The binding site on the catalytic lytic transglycosylase from Asticcacaulis poses a problem of mixed chemistry. Its helices and loops expose methionines, alanines and aromatic rings among acidic and basic side chains, so a binder has to cover nonpolar patches while accommodating charges of both signs.

Target sequence: MIRWKSLVSALGVLLSTGESHAQAPPALARWVEPVREASQRFGVPEDWIYRVMQAESGGQTHLKGQPIRSKVGAMGLMQLMPGTWSDMRRAHNLGADPDDPRDNILAGTAYLRAMFDRFGYPGLFAAYNAGPARYAASLKGETLPAETRAYFKKLVPESQPPVPEVPSLTPSGSGLFAIKRTAEAEGRPKP

Starting nanobody (VHH) sequence: EVQLVESGGGVVQPGGSLRLSCAASGFTLIDYFNYWYRQAAGIERELIASIFSSWLTTYVDSVKGRFTISRDNSENTMYLQMNSLRAEDTGLYYCASKDPPPSSFKPSPLYWGQGTLVTVSS

Predicted starting complex, target first:
Amino acid sequence: MIRWKSLVSALGVLLSTGESHAQAPPALARWVEPVREASQRFGVPEDWIYRVMQAESGGQTHLKGQPIRSKVGAMGLMQLMPGTWSDMRRAHNLGADPDDPRDNILAGTAYLRAMFDRFGYPGLFAAYNAGPARYAASLKGETLPAETRAYFKKLVPESQPPVPEVPSLTPSGSGLFAIKRTAEAEGRPKP
Amino acid sequence: EVQLVESGGGVVQPGGSLRLSCAASGFTLIDYFNYWYRQAAGIERELIASIFSSWLTTYVDSVKGRFTISRDNSENTMYLQMNSLRAEDTGLYYCASKDPPPSSFKPSPLYWGQGTLVTVSS
Repeated sequence: MIRWKSLVSALGVLLSTGESHAQAPPALARWVEPVREASQRFGVPEDWIYRVMQAESGGQTHLKGQPIRSKVGAMGLMQLMPGTWSDMRRAHNLGADPDDPRDNILAGTAYLRAMFDRFGYPGLFAAYNAGPARYAASLKGETLPAETRAYFKKLVPESQPPVPEVPSLTPSGSGLFAIKRTAEAEGRPKP
Repeated sequence: EVQLVESGGGVVQPGGSLRLSCAASGFTLIDYFNYWYRQAAGIERELIASIFSSWLTTYVDSVKGRFTISRDNSENTMYLQMNSLRAEDTGLYYCASKDPPPSSFKPSPLYWGQGTLVTVSS
């Protein structure tokens, strides 16, 4: 009686309204909504945001009862240095608290998108960890720090699914969509 | 040698426009955080604009809508377009740059230019 639903469902894949929602790792499940918001706002695949968050904080806002901080002062779920946090929050009119999960995720995703626009996939992850100047120098033959190489291997598995298309952003930082090929940055060295 | 050199300062009437330039050598501006600061007489130097990418810019409220920061990557030069100038915009204008610190490394130093004078007077 309802037998032909299965074949129509196959054709419905072309008409699917499915948003590109990556499944959250279990440790990050509580952050699904702010990750979705950040992904939509900056046109960054949710999966990339989860990879960075997992590597930077493991989804934890606190360590030993205190807001999460690295030994050099990186802050919150996306581990933003104070200057980077300050620049991103001003650019995107976010609140003043770097430990607010939503605002930290938004700021970190804005920074991650800037790394993608400069270096593409997968180099954006190395640039996020090492900083753009150090990563750019590594493309010209300088040694990437061992910490960054280990970080990159953790975030970029040997076996990769197809890289999703990333929309172009306008100069005002709006999430306007345009079809853009995700390209391997030509001339960049492998980590 | 890392160097930042400002130019384009001068005397302009209120309501006028100026375009400041900041030429960088010894490093690539697109890979750094880049800033304009200004300093009025007797006041601490204040950040007024920043740029990291073409879509990622910031401005303090006093200059929003009047000033525009931009960068020409092929010339390794950044700019501050200043419109609708006011007497209170008078001061020394500095460009600055830093390698944004990564999450697990120590902070990089902030590099400064020498400044260019802007005088807005009737």

All structures and effects described here were computed, and none was measured experimentally. Residues are numbered sequentially along each chain, without an antibody numbering scheme. The starting nanobody served as the current lead at the outset.

Trial 1 combined S50T in CDR2 with S104D in CDR3. Ser50 had grazed target Asp87, and Ser104 had hydrogen-bonded to target Glu147. Predicted affinity was essentially unchanged, and neither replacement was kept. Thr50 found no stable partner, while Asp104 put a negative charge beside Glu147. Any repulsion was apparently small or offset elsewhere.

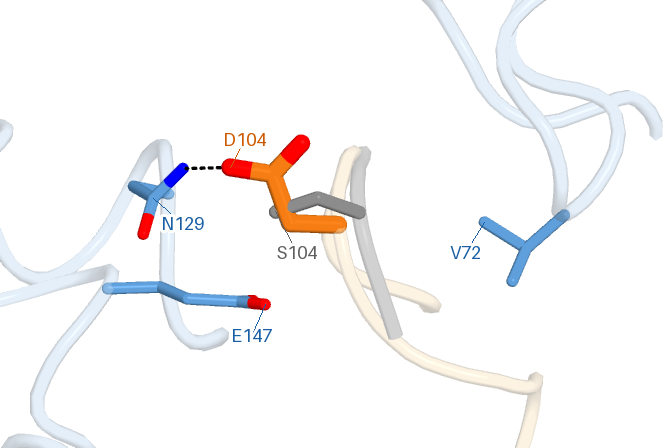
S104D is shown with the old side chain in gray, the new one in orange, and target Val72, Asn129 and Glu147 in blue. In every panel, a dashed line is a polar contact in that particular model; only those that persist from model to model count as bonds in the text.

Trial 2 made K98R in CDR3, where the lysine had only brushed target Gly83. This was expected to enhance affinity, and the variant became the current lead. Arg98 touched Gly83 just as lightly, so its own contacts did not explain the gain. Repacking may have contributed, as binder Phe52 moved from target Ala114 and Met115 to Asp87 and Met88.

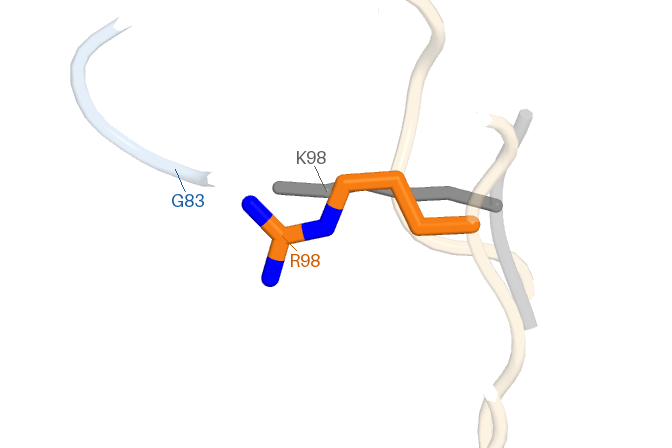
K98R is shown beside target Gly83.

Trial 3 paired D31F in CDR1 with K106F in CDR3. Asp31 had formed a salt bridge with target Arg118 and rested on Ala133, whereas Lys106 had skimmed target Val72. A large reduction in affinity was predicted, and both were dropped. The variant could not be placed reliably on the target. Loss of the salt bridge was a plausible cause, though neither replacement was tested alone.

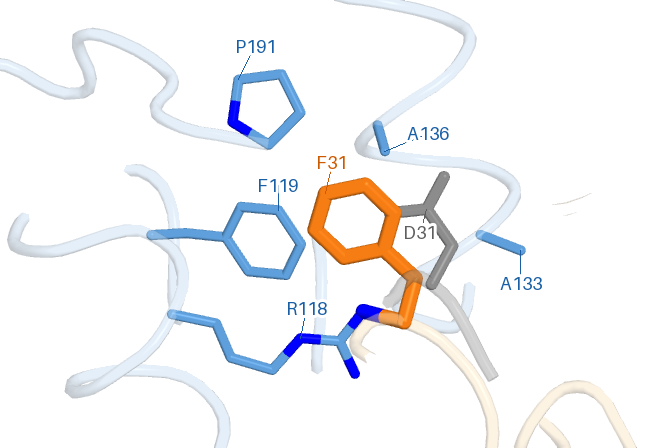
D31F is shown with target Arg118, Phe119, Ala133 and Ala136.

Trial 4 introduced I30Y in CDR1 and T58M in CDR2, where the old residues had lain against target Arg118 and Ala91, respectively. The pair was expected to reduce affinity sharply and was discarded. No dependable binding geometry emerged. Both new side chains were larger, so crowding at either position was possible.

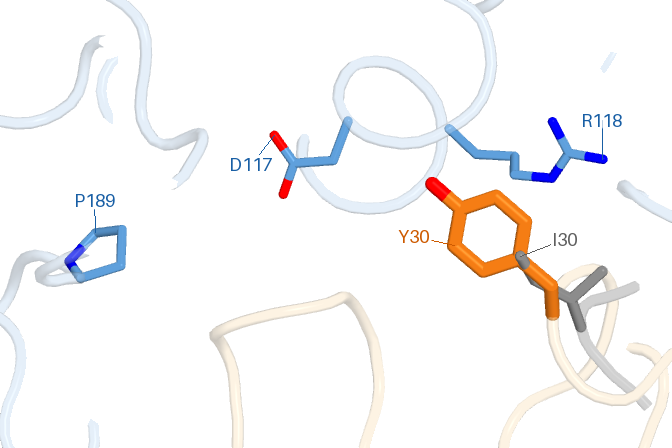
I30Y is shown near target Asp117 and Arg118.

Trial 5 joined Y35M in CDR1 to F105D in CDR3. Tyr35 had hydrogen-bonded to target Asp87, and Phe105 had covered target Arg134 and Pro145. Expected affinity fell, so the current lead stood. Met35 made no lasting contact, Asp105 only grazed target Val72, and the binder shifted, losing the bond from its Ser103 to target Glu56. Methionine cannot donate tyrosine's hydrogen bond, which may account for part of the decline.

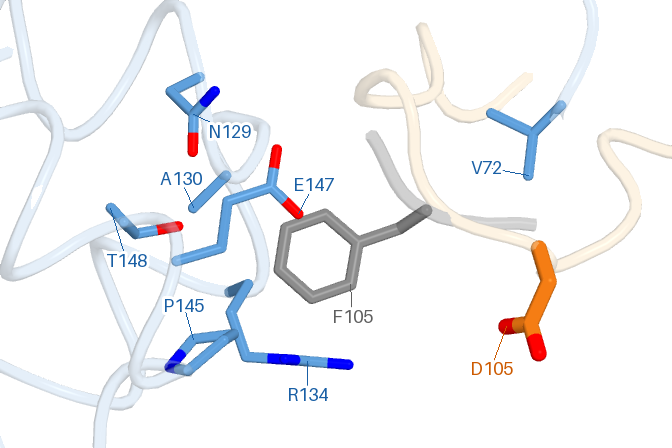
F105D is shown with target Val72, Arg134, Pro145 and Glu147.

Trial 6 tested W55G in CDR2. The tryptophan had hydrogen-bonded to target Asp117 and lain against both that residue and Leu169. The replacement was expected to reduce affinity greatly and was not retained. The model gave no trustworthy arrangement of the complex. Glycine removes the whole side chain and loosens the backbone, either of which could have unsettled this loop.

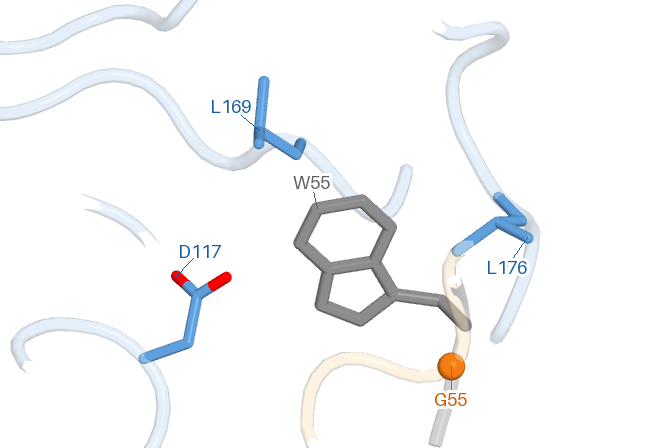
W55G is shown with target Asp117, Leu169 and Leu176.

Trial 7 combined F33Y in CDR1 with D99S in CDR3. Phe33 had nestled against target Met88 and Tyr111, and Asp99 against target Ala133. The prediction was for reduced affinity, and the current lead was kept. In a shifted complex, Tyr33 hydrogen-bonded to target Thr84 and touched Asp87, while Ser99 scarcely reached target Ala133. The added hydroxyl may have drawn the ring away from nonpolar partners, although D99S could also have been responsible.

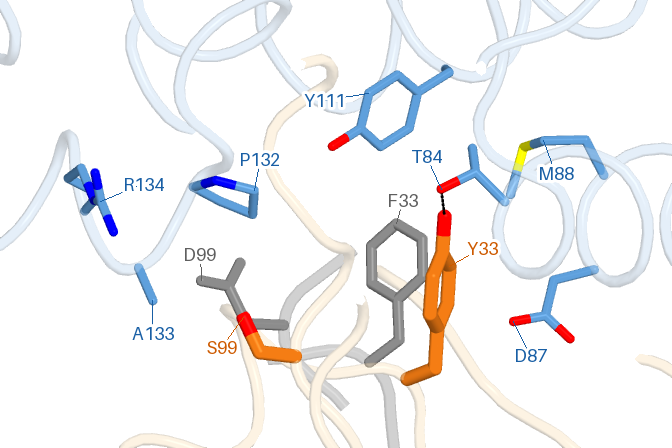
F33Y and D99S are shown with target Thr84, Asp87, Met88, Tyr111 and Ala133.

Trial 8 made F105E, replacing the ring that lay on target Arg134 and Pro145. Enhanced affinity was expected, and this variant became the current lead. Glu105 formed a salt bridge with Arg134 as the binder shifted. Glutamate's extra methylene may have supplied reach that aspartate lacked in trial 5, though Y35M clouded that comparison.

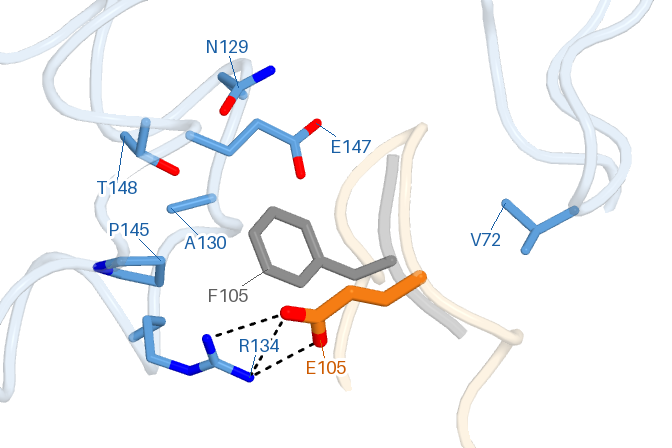
F105E is shown with target Arg134, Pro145 and Glu147.

Trial 9 brought in T58D in CDR2 and P107D in CDR3. Thr58 had contacted target Arg90 and Ala91, and Pro107 had rested on target Met81. Together they were expected to enhance affinity, and both were carried forward. The aspartates preserved those contacts, with Asp58 adding a salt bridge to Arg90 and Asp107 a hydrogen bond to the backbone of target Gly83. Gaining polar partners without giving up packing probably helped.

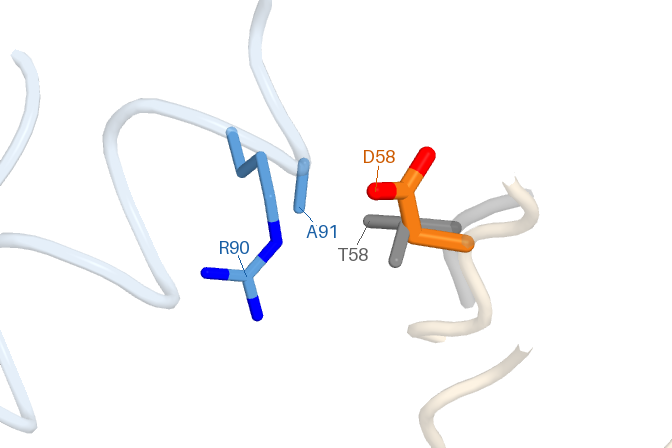
T58D is shown beside target Arg90 and Ala91.

Trial 10 changed CDR2 with W55R and D58S. Trp55 had bonded to target Asp117 and touched Leu169, while Asp58 had engaged target Arg90 and Ala91. Predicted affinity rose, making this the current lead. Arg55 lay against Asp117, despite the nearby positive charge of target Arg113, and Ser58 hydrogen-bonded to the backbone of Ala91. The binder also moved, bringing its Phe33 onto target Ala114 and Met115. This new seating may have outweighed the lost salt bridge to Arg90.

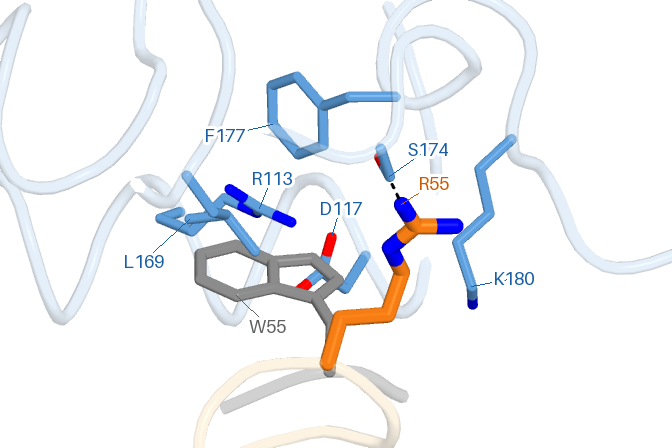
W55R is shown near target Arg113, Asp117 and Leu169, with the old binder laid onto the new pose.

Trial 11 paired R55G with D99G. Arg55 had leaned on target Asp117, and Asp99 had by then only a glancing contact with target Ala133. Affinity was expected to drop steeply, and the pair was set aside. No reliable complex was obtained. The result echoed W55G, although a glycine in CDR3 may have added harmful flexibility of its own.

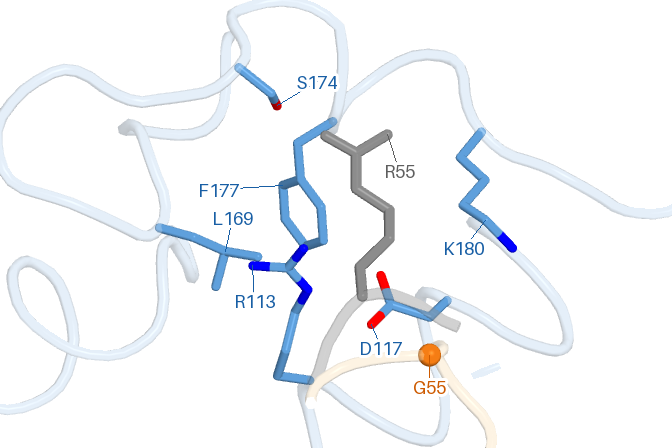
R55G is shown near target Arg113, Asp117 and Leu169, with the variant laid onto the earlier design's pose.

Trial 12 tested I30E with K106M. Ile30 had lain against target Arg118, and Lys106 had brushed target Met81. No appreciable change in affinity was expected, so the current lead remained. Glu30 kept the packing and added a salt bridge to Arg118, while Met106 stayed peripheral. With binder Asp31 already available to pair with that arginine, another carboxylate may have offered little.

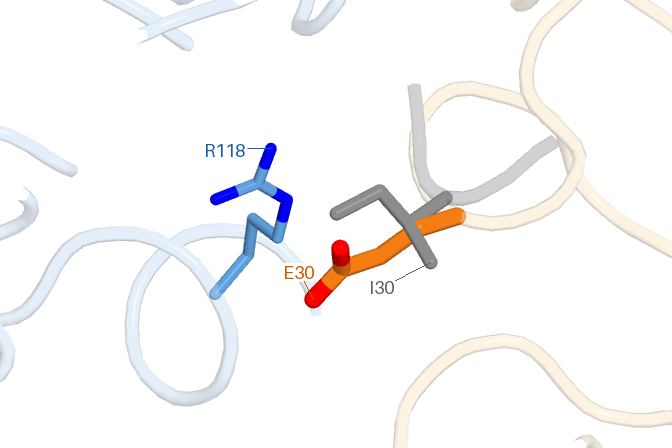
I30E is shown beside target Arg118.

Trial 13 made P100A in CDR3, where the proline sat against target Tyr111 and Pro132. It was expected to reduce affinity and was left out. Ala100 touched the same residues, so a change of partners did not explain the loss. Proline's ring may have filled the space better or held the loop in a useful shape.

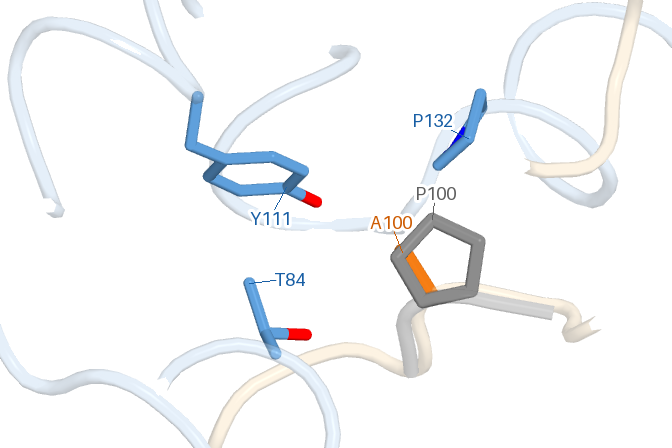
P100A is shown with target Thr84, Tyr111 and Pro132.

Trial 14 examined R55N, replacing the arginine that lay on target Asp117 near Arg113. Lower affinity was predicted, and the arginine stayed. Asn55 nevertheless hydrogen-bonded to target Asp117, Ser168 and Thr170. Such bonds must repay the cost of displacing water, and a longer side chain may have covered this surface better.

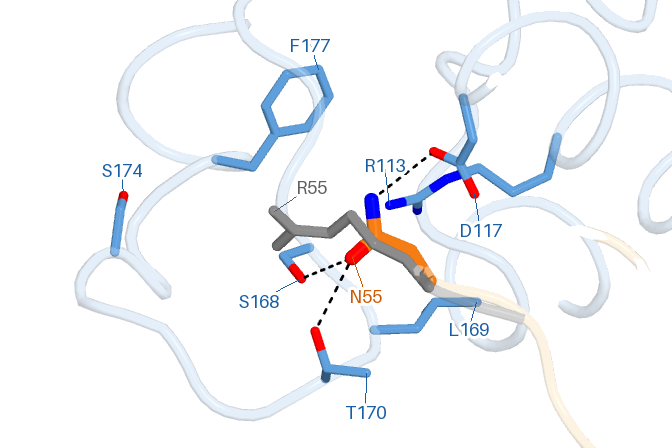
R55N is shown with target Arg113, Asp117, Ser168 and Thr170.

Trial 15 combined S54A in CDR2 with P102S in CDR3. Ser54 had lacked a consistent partner, while Pro102 had rested on target Ala130. The pair was expected to reduce affinity and was not adopted. Both positions kept their contact patterns, but binder Phe33 slipped from target Ala114 and Met115 to Thr84 and Asp87. An indirect effect through the shape of either loop seemed plausible.

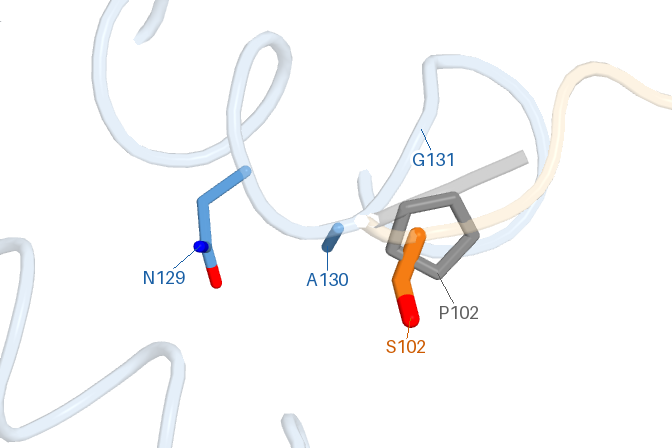
P102S is shown with target Asn129, Ala130 and Gly131.

Trial 16 introduced D99L and S103R in CDR3. Asp99 had grazed target Ala133, and Ser103 had made a backbone hydrogen bond with target Ser70. These replacements were expected to enhance affinity, and both were kept. Leu99 remained marginal, whereas Arg103 formed a salt bridge with target Glu56 and hydrogen bonds to the backbones of Gln79 and Asn129, packing against both. Arginine's reach and charge offered the likelier explanation, but its effect was not isolated.

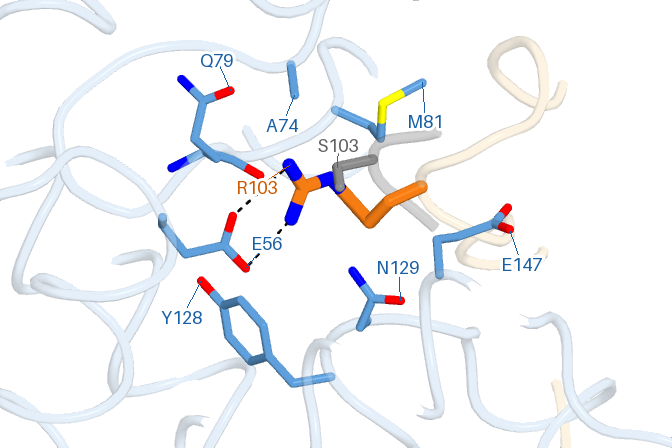
S103R is shown with target Glu56, Gln79, Tyr128 and Asn129.

The design from trial 16 was the best overall, with a confidently modelled interface and much higher expected affinity than the start. Its net replacements were W55R, T58S, K98R, D99L, S103R, F105E and P107D.

Final sequence: EVQLVESGGGVVQPGGSLRLSCAASGFTLIDYFNYWYRQAAGIERELIASIFSSRLTSYVDSVKGRFTISRDNSENTMYLQMNSLRAEDTGLYYCASRLPPPRSEKDSPLYWGQGTLVTVSS

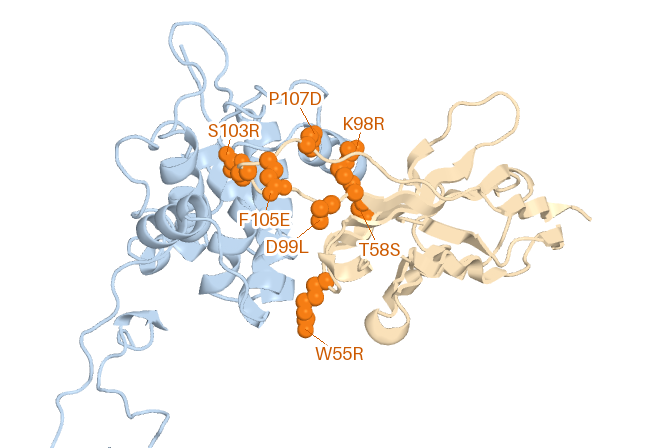
The whole final complex is shown with the target in pale blue, the binder in pale orange, and side chains that differ from the start as orange spheres.

For this target, the predictions favor a nonpolar center surrounded by matched polar groups. In the best model, binder Phe33, Phe52 and Leu56 covered the helical surface around target Met88, His92, Tyr111 and Ala114, while the prolines at binder positions 100 to 102 met target Pro132, Met81 and Ala130. Around them, binder Asp31 paired with target Arg118, binder Tyr35 and Arg98 held target Asp87, and binder Arg103 reached target Glu56.

The predictions also favor a large side chain at binder position 55, and the preferred combinations placed small polar residues at 58 and 107, where they bonded to the target's backbone. Glutamate was favored over phenylalanine at 105, although its salt bridge was not among the final contacts. The clearest things to avoid are glycine or asparagine at 55 and alanine at 100. Paired replacements also suggest caution about enlarging 30 and 58 together, or giving up Asp31, Phe33, Tyr35 or Pro102. An added hydrogen bond or salt bridge did not always raise predicted affinity, so each is best weighed together with the packing and loop shape around it.